Researcher: The target is a bacterial phosphoglycolate phosphatase, with this sequence: MIKGIFWDNDGVLVDTEHLYFAASRHALNLVGIELSLAQFTHLTLDLGRSPLCLASEKGISEDALKTLRQHKNQRYAELLQKGVAIMDGAAETLATLHGKVTMAIVTSSRRDHFDLIHRNNGLLSFFDFILTREDYLHSKPNPEPYLKALKLSGLLAEECLVIEDTRRGLEAAHQAGLRCVVMPNRLTPDNTFEDAFGVICELQEITQLVLAENGSATTPLPIS

The starting minibinder is: MTDDELVAILLEGVRYAERQAGRELSDDEVRAILAERIANMSPDQARRLARGSARRLREERAR

Computed backbone of the complex, before any changes:
Amino acid sequence: MIKGIFWDNDGVLVDTEHLYFAASRHALNLVGIELSLAQFTHLTLDLGRSPLCLASEKGISEDALKTLRQHKNQRYAELLQKGVAIMDGAAETLATLHGKVTMAIVTSSRRDHFDLIHRNNGLLSFFDFILTREDYLHSKPNPEPYLKALKLSGLLAEECLVIEDTRRGLEAAHQAGLRCVVMPNRLTPDNTFEDAFGVICELQEITQLVLAENGSATTPLPIS
Amino acid sequence: MTDDELVAILLEGVRYAERQAGRELSDDEVRAILAERIANMSPDQARRLARGSARRLREERAR
């Protein structure tokens, strides 16, 4: 029986990666370093590293890197303030599951950016708790974020489902002992997820998966 | 970010370009690079920083 769902944020609930790419590219352009989309997706989605490591590799000083990081983060905040799209099916799926299972967000985003992303979209009311980057020490693919979510939920690992879009997220869930469904990120179309509990194309499929597992255990007895 | 911090960033970018070229760039080359890189800023910020960067670079090269 599924009693809890731990949701990734970016690329699952909200569409933010193109904004993070734009902010990162803008910052690197100030020092004359070009950032391709392929480099961005490999560094961030595959490896979980800052795109600004390209500047470090090219000999940009640590003092300059600190300033570039602040500029990137401010530019990203400016882009987020212009509006962030909710992923198709997210609001409907959350509304259907609300009150039926414990739900949490487990995100790699900083709290300040997370607050901007969700300030006006109404999604946070569906969640029992939220973990942002500041709430844990080791990032995905380390299992710590999902182990913390599991502990806060008070549920058993087999009662929980993780929703992710990347190999890093799948690995974090796997290392935490949790079943994970992947909705593959469109920026990494060649990645495969054959080891996932499920691979979905639409978030509404989560509702069907939960109902199938939970509903199949409650067959009505015949009235005599 | 302060204007001084942004000027330092832009000069780091010039030094990077000089490493790629294997030579010191001319004042005209530096000015063209700086103009290109700040073109995506707000007009007020770009004008302030272009004037400040050009002045600071002239002072450094005059030594």

Modeller: Every structure and every effect on binding here is computed, so each is a plausible estimate rather than a measurement.

Researcher: Binder Gly13, in helix 1, only grazes the target's Val31. Explain what changing glycine 13 to valine does to binding.

Modeller: It greatly impairs predicted binding, and the variant has no reliable placement on the target. There is probably too little room for a branched side chain. The starting design remains the template, the best design so far.

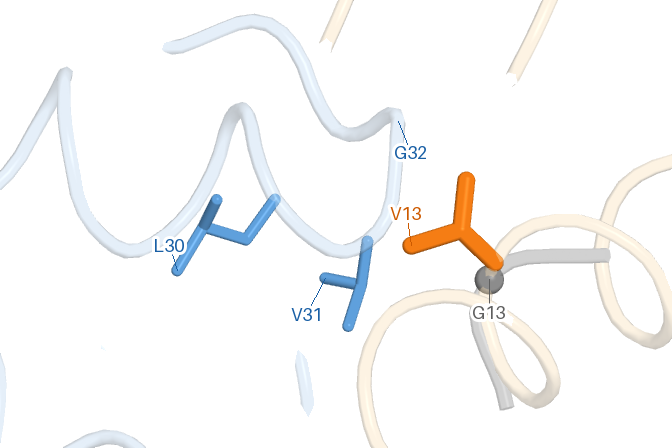
Glycine 13 to valine, overlaid on the template's pose, with the old residue gray, the new one orange, and target Leu30, Val31 and Gly32 blue. Here and below, any dashes link polar atoms that lie close in one sampled model; the text counts only contacts that most of the models share.

Researcher: Binder Glu12, in helix 1, hydrogen-bonds to target Ser61 and rests against Ala64. Would swapping the template for the glutamate 12 to lysine variant improve our hit?

Modeller: No, a large predicted setback, with no dependable bound arrangement. Lysine reverses the charge and cannot accept hydrogen bonds through its side chain, which may break the link to Ser61.

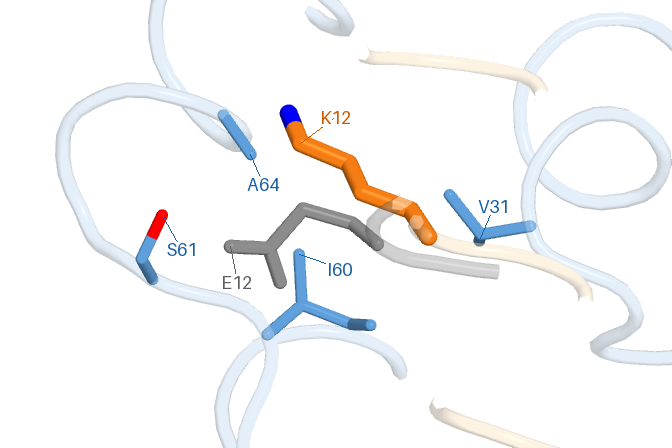
Glutamate 12 to lysine, overlaid on the template's pose beside target Val31, Ile60, Ser61 and Ala64.

Researcher: Met1, in the binder's opening loop, touches target Thr67 and His71. Methionine 1 to valine: keep or toss?

Modeller: Keep; predicted binding improves greatly, and this becomes the template. Val1 meets target Gln70 and His71. Elsewhere, binder Leu6 gains contact with His71, and binder Leu10 and Met41 with target Leu30. The shorter side chain may let this whole hydrophobic face settle closer.

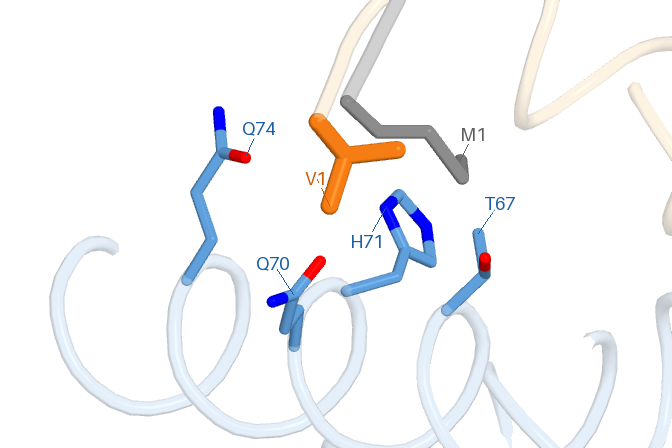
Methionine 1 to valine, with target Thr67, Gln70, His71 and Gln74.

Researcher: Return to binder Glu12, with its hydrogen bond to target Ser61 and contact with Ala64. Evaluate the effect of glutamate 12 to leucine on affinity.

Modeller: Predicted affinity drops sharply. Leu12 loses the bond and only brushes Ala64. Binder Arg19 also loses its hydrogen bond to target Lys58, though binder Arg37 gains contact with target Asn29. Together with the lysine result, this suggests that position 12 needs a hydrogen-bond acceptor.

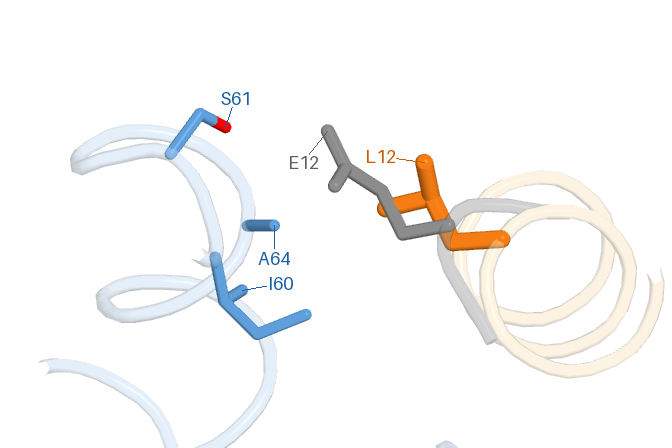
Glutamate 12 to leucine, with target Ile60, Ser61 and Ala64.

Researcher: Binder Arg19, in helix 1, hydrogen-bonds to the backbone of target Lys58. Could arginine 19 to asparagine give a tighter hold?

Modeller: No, the modelled hold is much looser. Asn19 makes no lasting contact with the target. Its amide can donate a hydrogen bond, but the side chain is probably too short to reach that backbone.

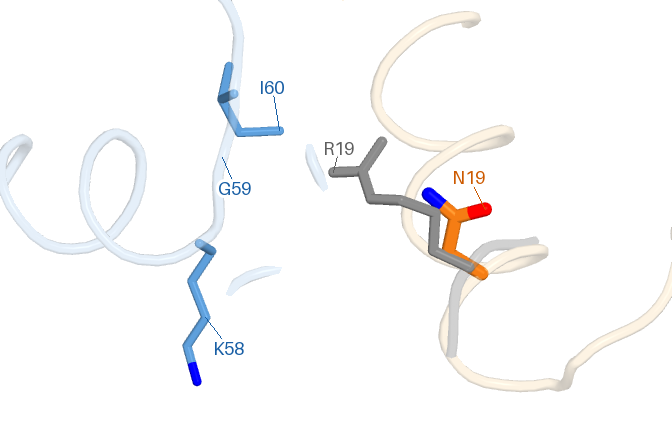
Arginine 19 to asparagine, with target Lys58, Gly59 and Ile60.

Researcher: Binder Tyr16, in helix 1, lies against target Ile33 and Lys58. Explain what tyrosine 16 to leucine does to binding.

Modeller: It enhances predicted binding, so the template now carries Val1 and Leu16. Leucine keeps both partners, although binder Ile9 loses touch with target Ala64. The contacts don't explain the gain; perhaps leucine fits more easily than a bulky ring beside Ile33 and the hydrocarbon stem of Lys58.

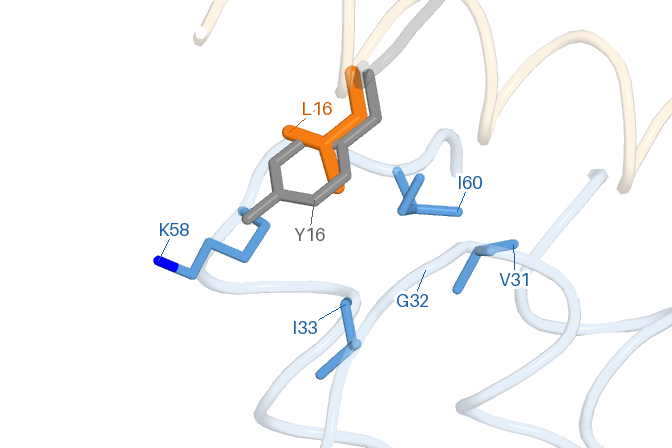
Tyrosine 16 to leucine, with target Val31, Gly32, Ile33, Lys58 and Ile60.

Researcher: Binder Leu16 now sits against target Ile33 and Lys58. Would the leucine 16 to alanine variant improve on the template?

Modeller: No, it is a major setback in the predictions, which give no trustworthy complex. A lone methyl group likely cannot span those residues, so this position seems to do without a ring but still need hydrophobic bulk.

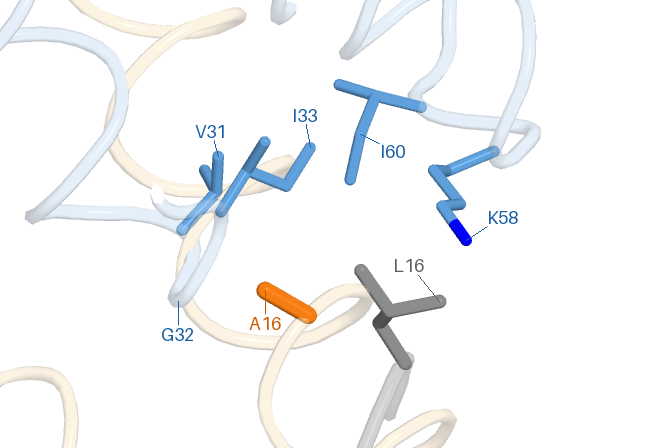
Leucine 16 to alanine, overlaid on the template's pose near target Val31, Ile33, Lys58 and Ile60.

Researcher: Binder Ile9, in helix 1, nestles against target Thr67 and Leu68. Isoleucine 9 to alanine: keep or toss?

Modeller: Toss; computed binding is far worse, and the binder's position becomes uncertain. Alanine probably leaves a gap where the branched side chain meets the target helix.

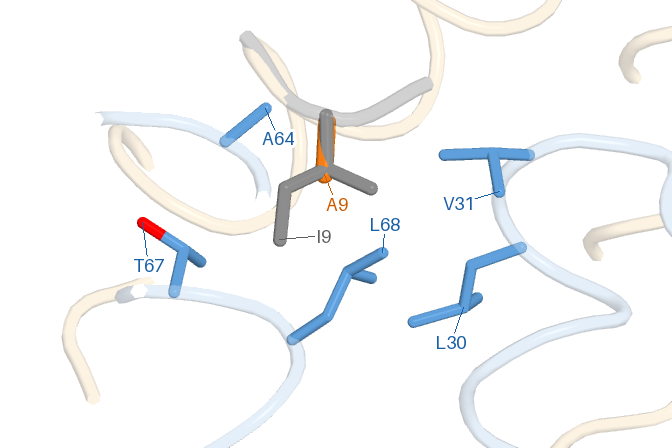
Isoleucine 9 to alanine, with target Leu30, Val31, Ala64, Thr67 and Leu68.

Researcher: Binder Leu6, in helix 1, leans on target His71. Evaluate the effect of leucine 6 to asparagine on affinity.

Modeller: Expected affinity falls steeply, and no convincing bound structure emerges. Asparagine is close to leucine in size, so the likely trouble is a polar amide replacing a nonpolar surface against the histidine ring. It also favors helices less.

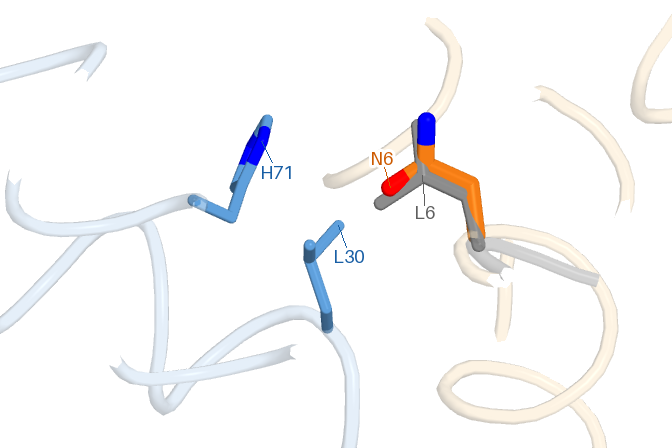
Leucine 6 to asparagine, overlaid on the template's pose beside target Leu30 and His71.

Researcher: At that same contact with target His71, could binder leucine 6 to alanine tighten the hold?

Modeller: No, a far looser hold is predicted. Ala6 scarcely reaches His71, while binder Leu10 loses target Leu30 and binder Arg37 loses target Gly32. Alanine suits helices well, which points to leucine's nonpolar bulk as the thing both substitutions lack.

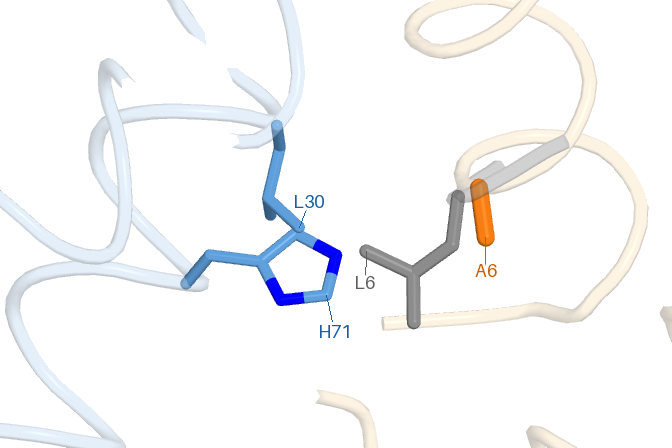
Leucine 6 to alanine, with target Leu30 and His71.

Researcher: Binder Arg37, in helix 2, touches target Leu30 and Gly32 and makes a backbone hydrogen bond to Asn29. Explain what arginine 37 to glutamate does to binding.

Modeller: It severely impairs predicted binding. Glu37 contacts target Leu30 and Val31, but not Asn29 or Gly32. Binder Ile9 picks up target Leu30 and Ala64, yet binder Leu10 loses Leu30, and binder Glu12 loses its bond to the backbone of target Ser61. The shorter, oppositely charged side chain may shift how the binder sits.

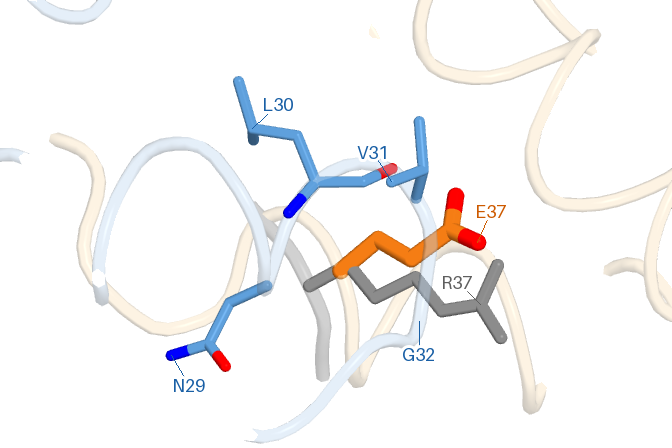
Arginine 37 to glutamate, with target Asn29, Leu30, Val31 and Gly32.

Researcher: Binder Arg19 still bonds to the backbone of target Lys58. Would swapping the template for the arginine 19 to valine variant improve our hit?

Modeller: No, a predicted setback. Val19 has no stable target contact, and binder Leu16 loses target Ile33. Binder Glu12 trades a hydrogen bond to target Ser61 for contact with Ile60, while binder Ile9 gains target Leu30 and Ala64. As with asparagine, the likely problem is losing a long hydrogen-bond donor.

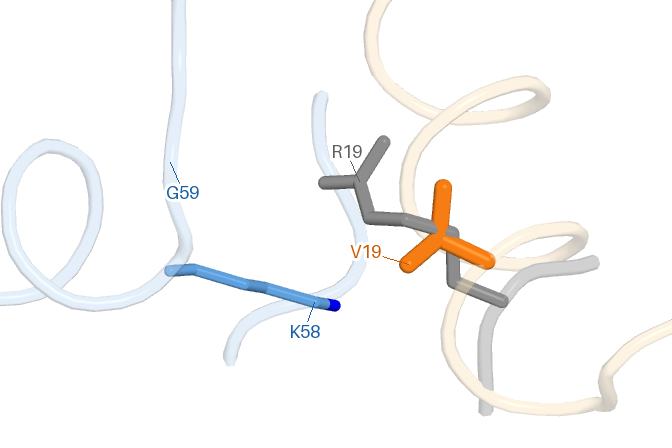
Arginine 19 to valine, with target Lys58 and Gly59.

Researcher: Binder Gly13 lies just within reach of target Val31. Glycine 13 to arginine: keep or toss?

Modeller: Toss; modelled binding worsens greatly, leaving no credible docked position. Flexible arginine and branched valine both fare badly, suggesting that helix 1 passes too close to the target here to admit a bulky side chain.

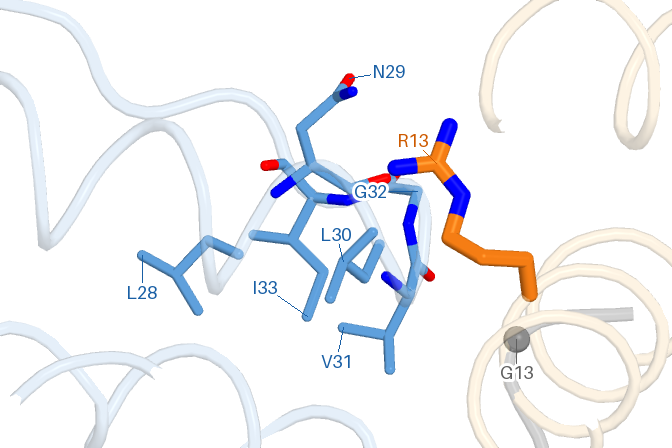
Glycine 13 to arginine, overlaid on the template's pose beside target Leu28 through Ile33.

Researcher: Met41, in a binder loop, presses against target His26 and Leu30. Evaluate the effect of methionine 41 to histidine on affinity.

Modeller: Predicted affinity decreases. His41 only skims target His26, Leu30 and His71. A rigid, polar ring probably follows this surface less well than a flexible, nonpolar chain.

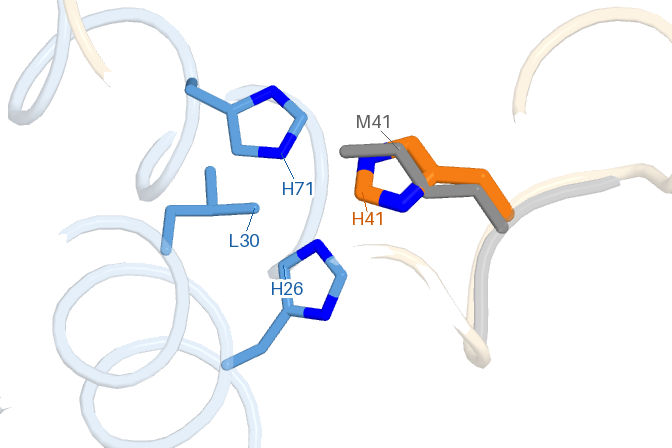
Methionine 41 to histidine, with target His26, Leu30 and His71.

Researcher: Binder Ala54, in helix 3, has no consistent contact with the target. Could alanine 54 to glutamine give a tighter hold?

Modeller: No, the predicted hold stays similar, and the template keeps alanine. Gln54 doesn't engage the target either, presumably because it lies away from the interface.

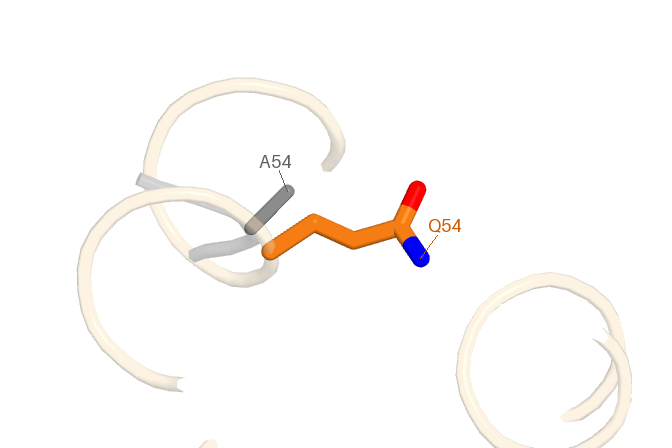
Alanine 54 to glutamine, with no target residue near enough to draw.

Researcher: Binder Ile9 contacts target Thr67 and Leu68. Explain what isoleucine 9 to valine does to binding.

Modeller: It enhances predicted binding, and the substitution joins the template. Val9 keeps both contacts and adds target Ala64. Trimming one carbon may allow a closer fit while preserving the branched shape that alanine lacks.

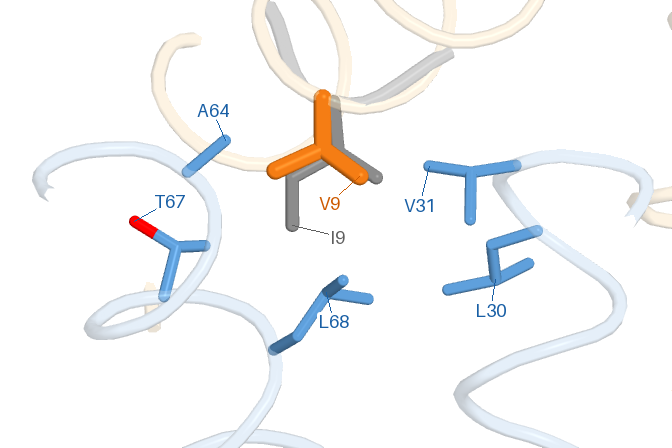
Isoleucine 9 to valine, with target Leu30, Val31, Ala64, Thr67 and Leu68.

Researcher: Which design is best overall?

Modeller: The one combining methionine 1 to valine, tyrosine 16 to leucine and isoleucine 9 to valine, which is predicted to bind far better than the start. Its sequence is: VTDDELVAVLLEGVRLAERQAGRELSDDEVRAILAERIANMSPDQARRLARGSARRLREERAR

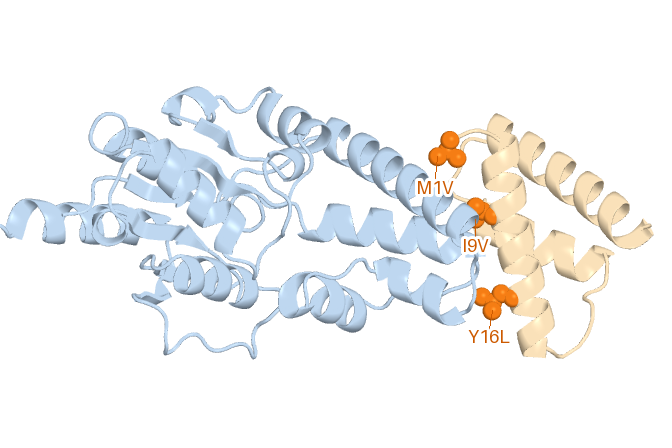
The final complex, with the target pale blue, the binder pale orange, and side chains that differ from the start as orange spheres.

Researcher: What does this target want from a binder?

Modeller: The predictions favor a nonpolar face with closely matched side-chain sizes. Binder Val1 and Leu6 meet target His71, Val9 fits against target Ala64, Thr67 and Leu68, and Leu16 covers target Ile33 and Lys58. Binder Leu10, Arg37 and Met41 gather around target Leu30. The favored polar links are an acceptor, binder Glu12, for target Ser61 and a long donor, binder Arg19, for the backbone of target Lys58.

On the binder, the predictions argue against bulk in place of Gly13, alanine at 6, 9 or 16, polar replacements at 6 or 41, leucine at 12, shorter side chains at 19, and charge reversal at 12 or 37.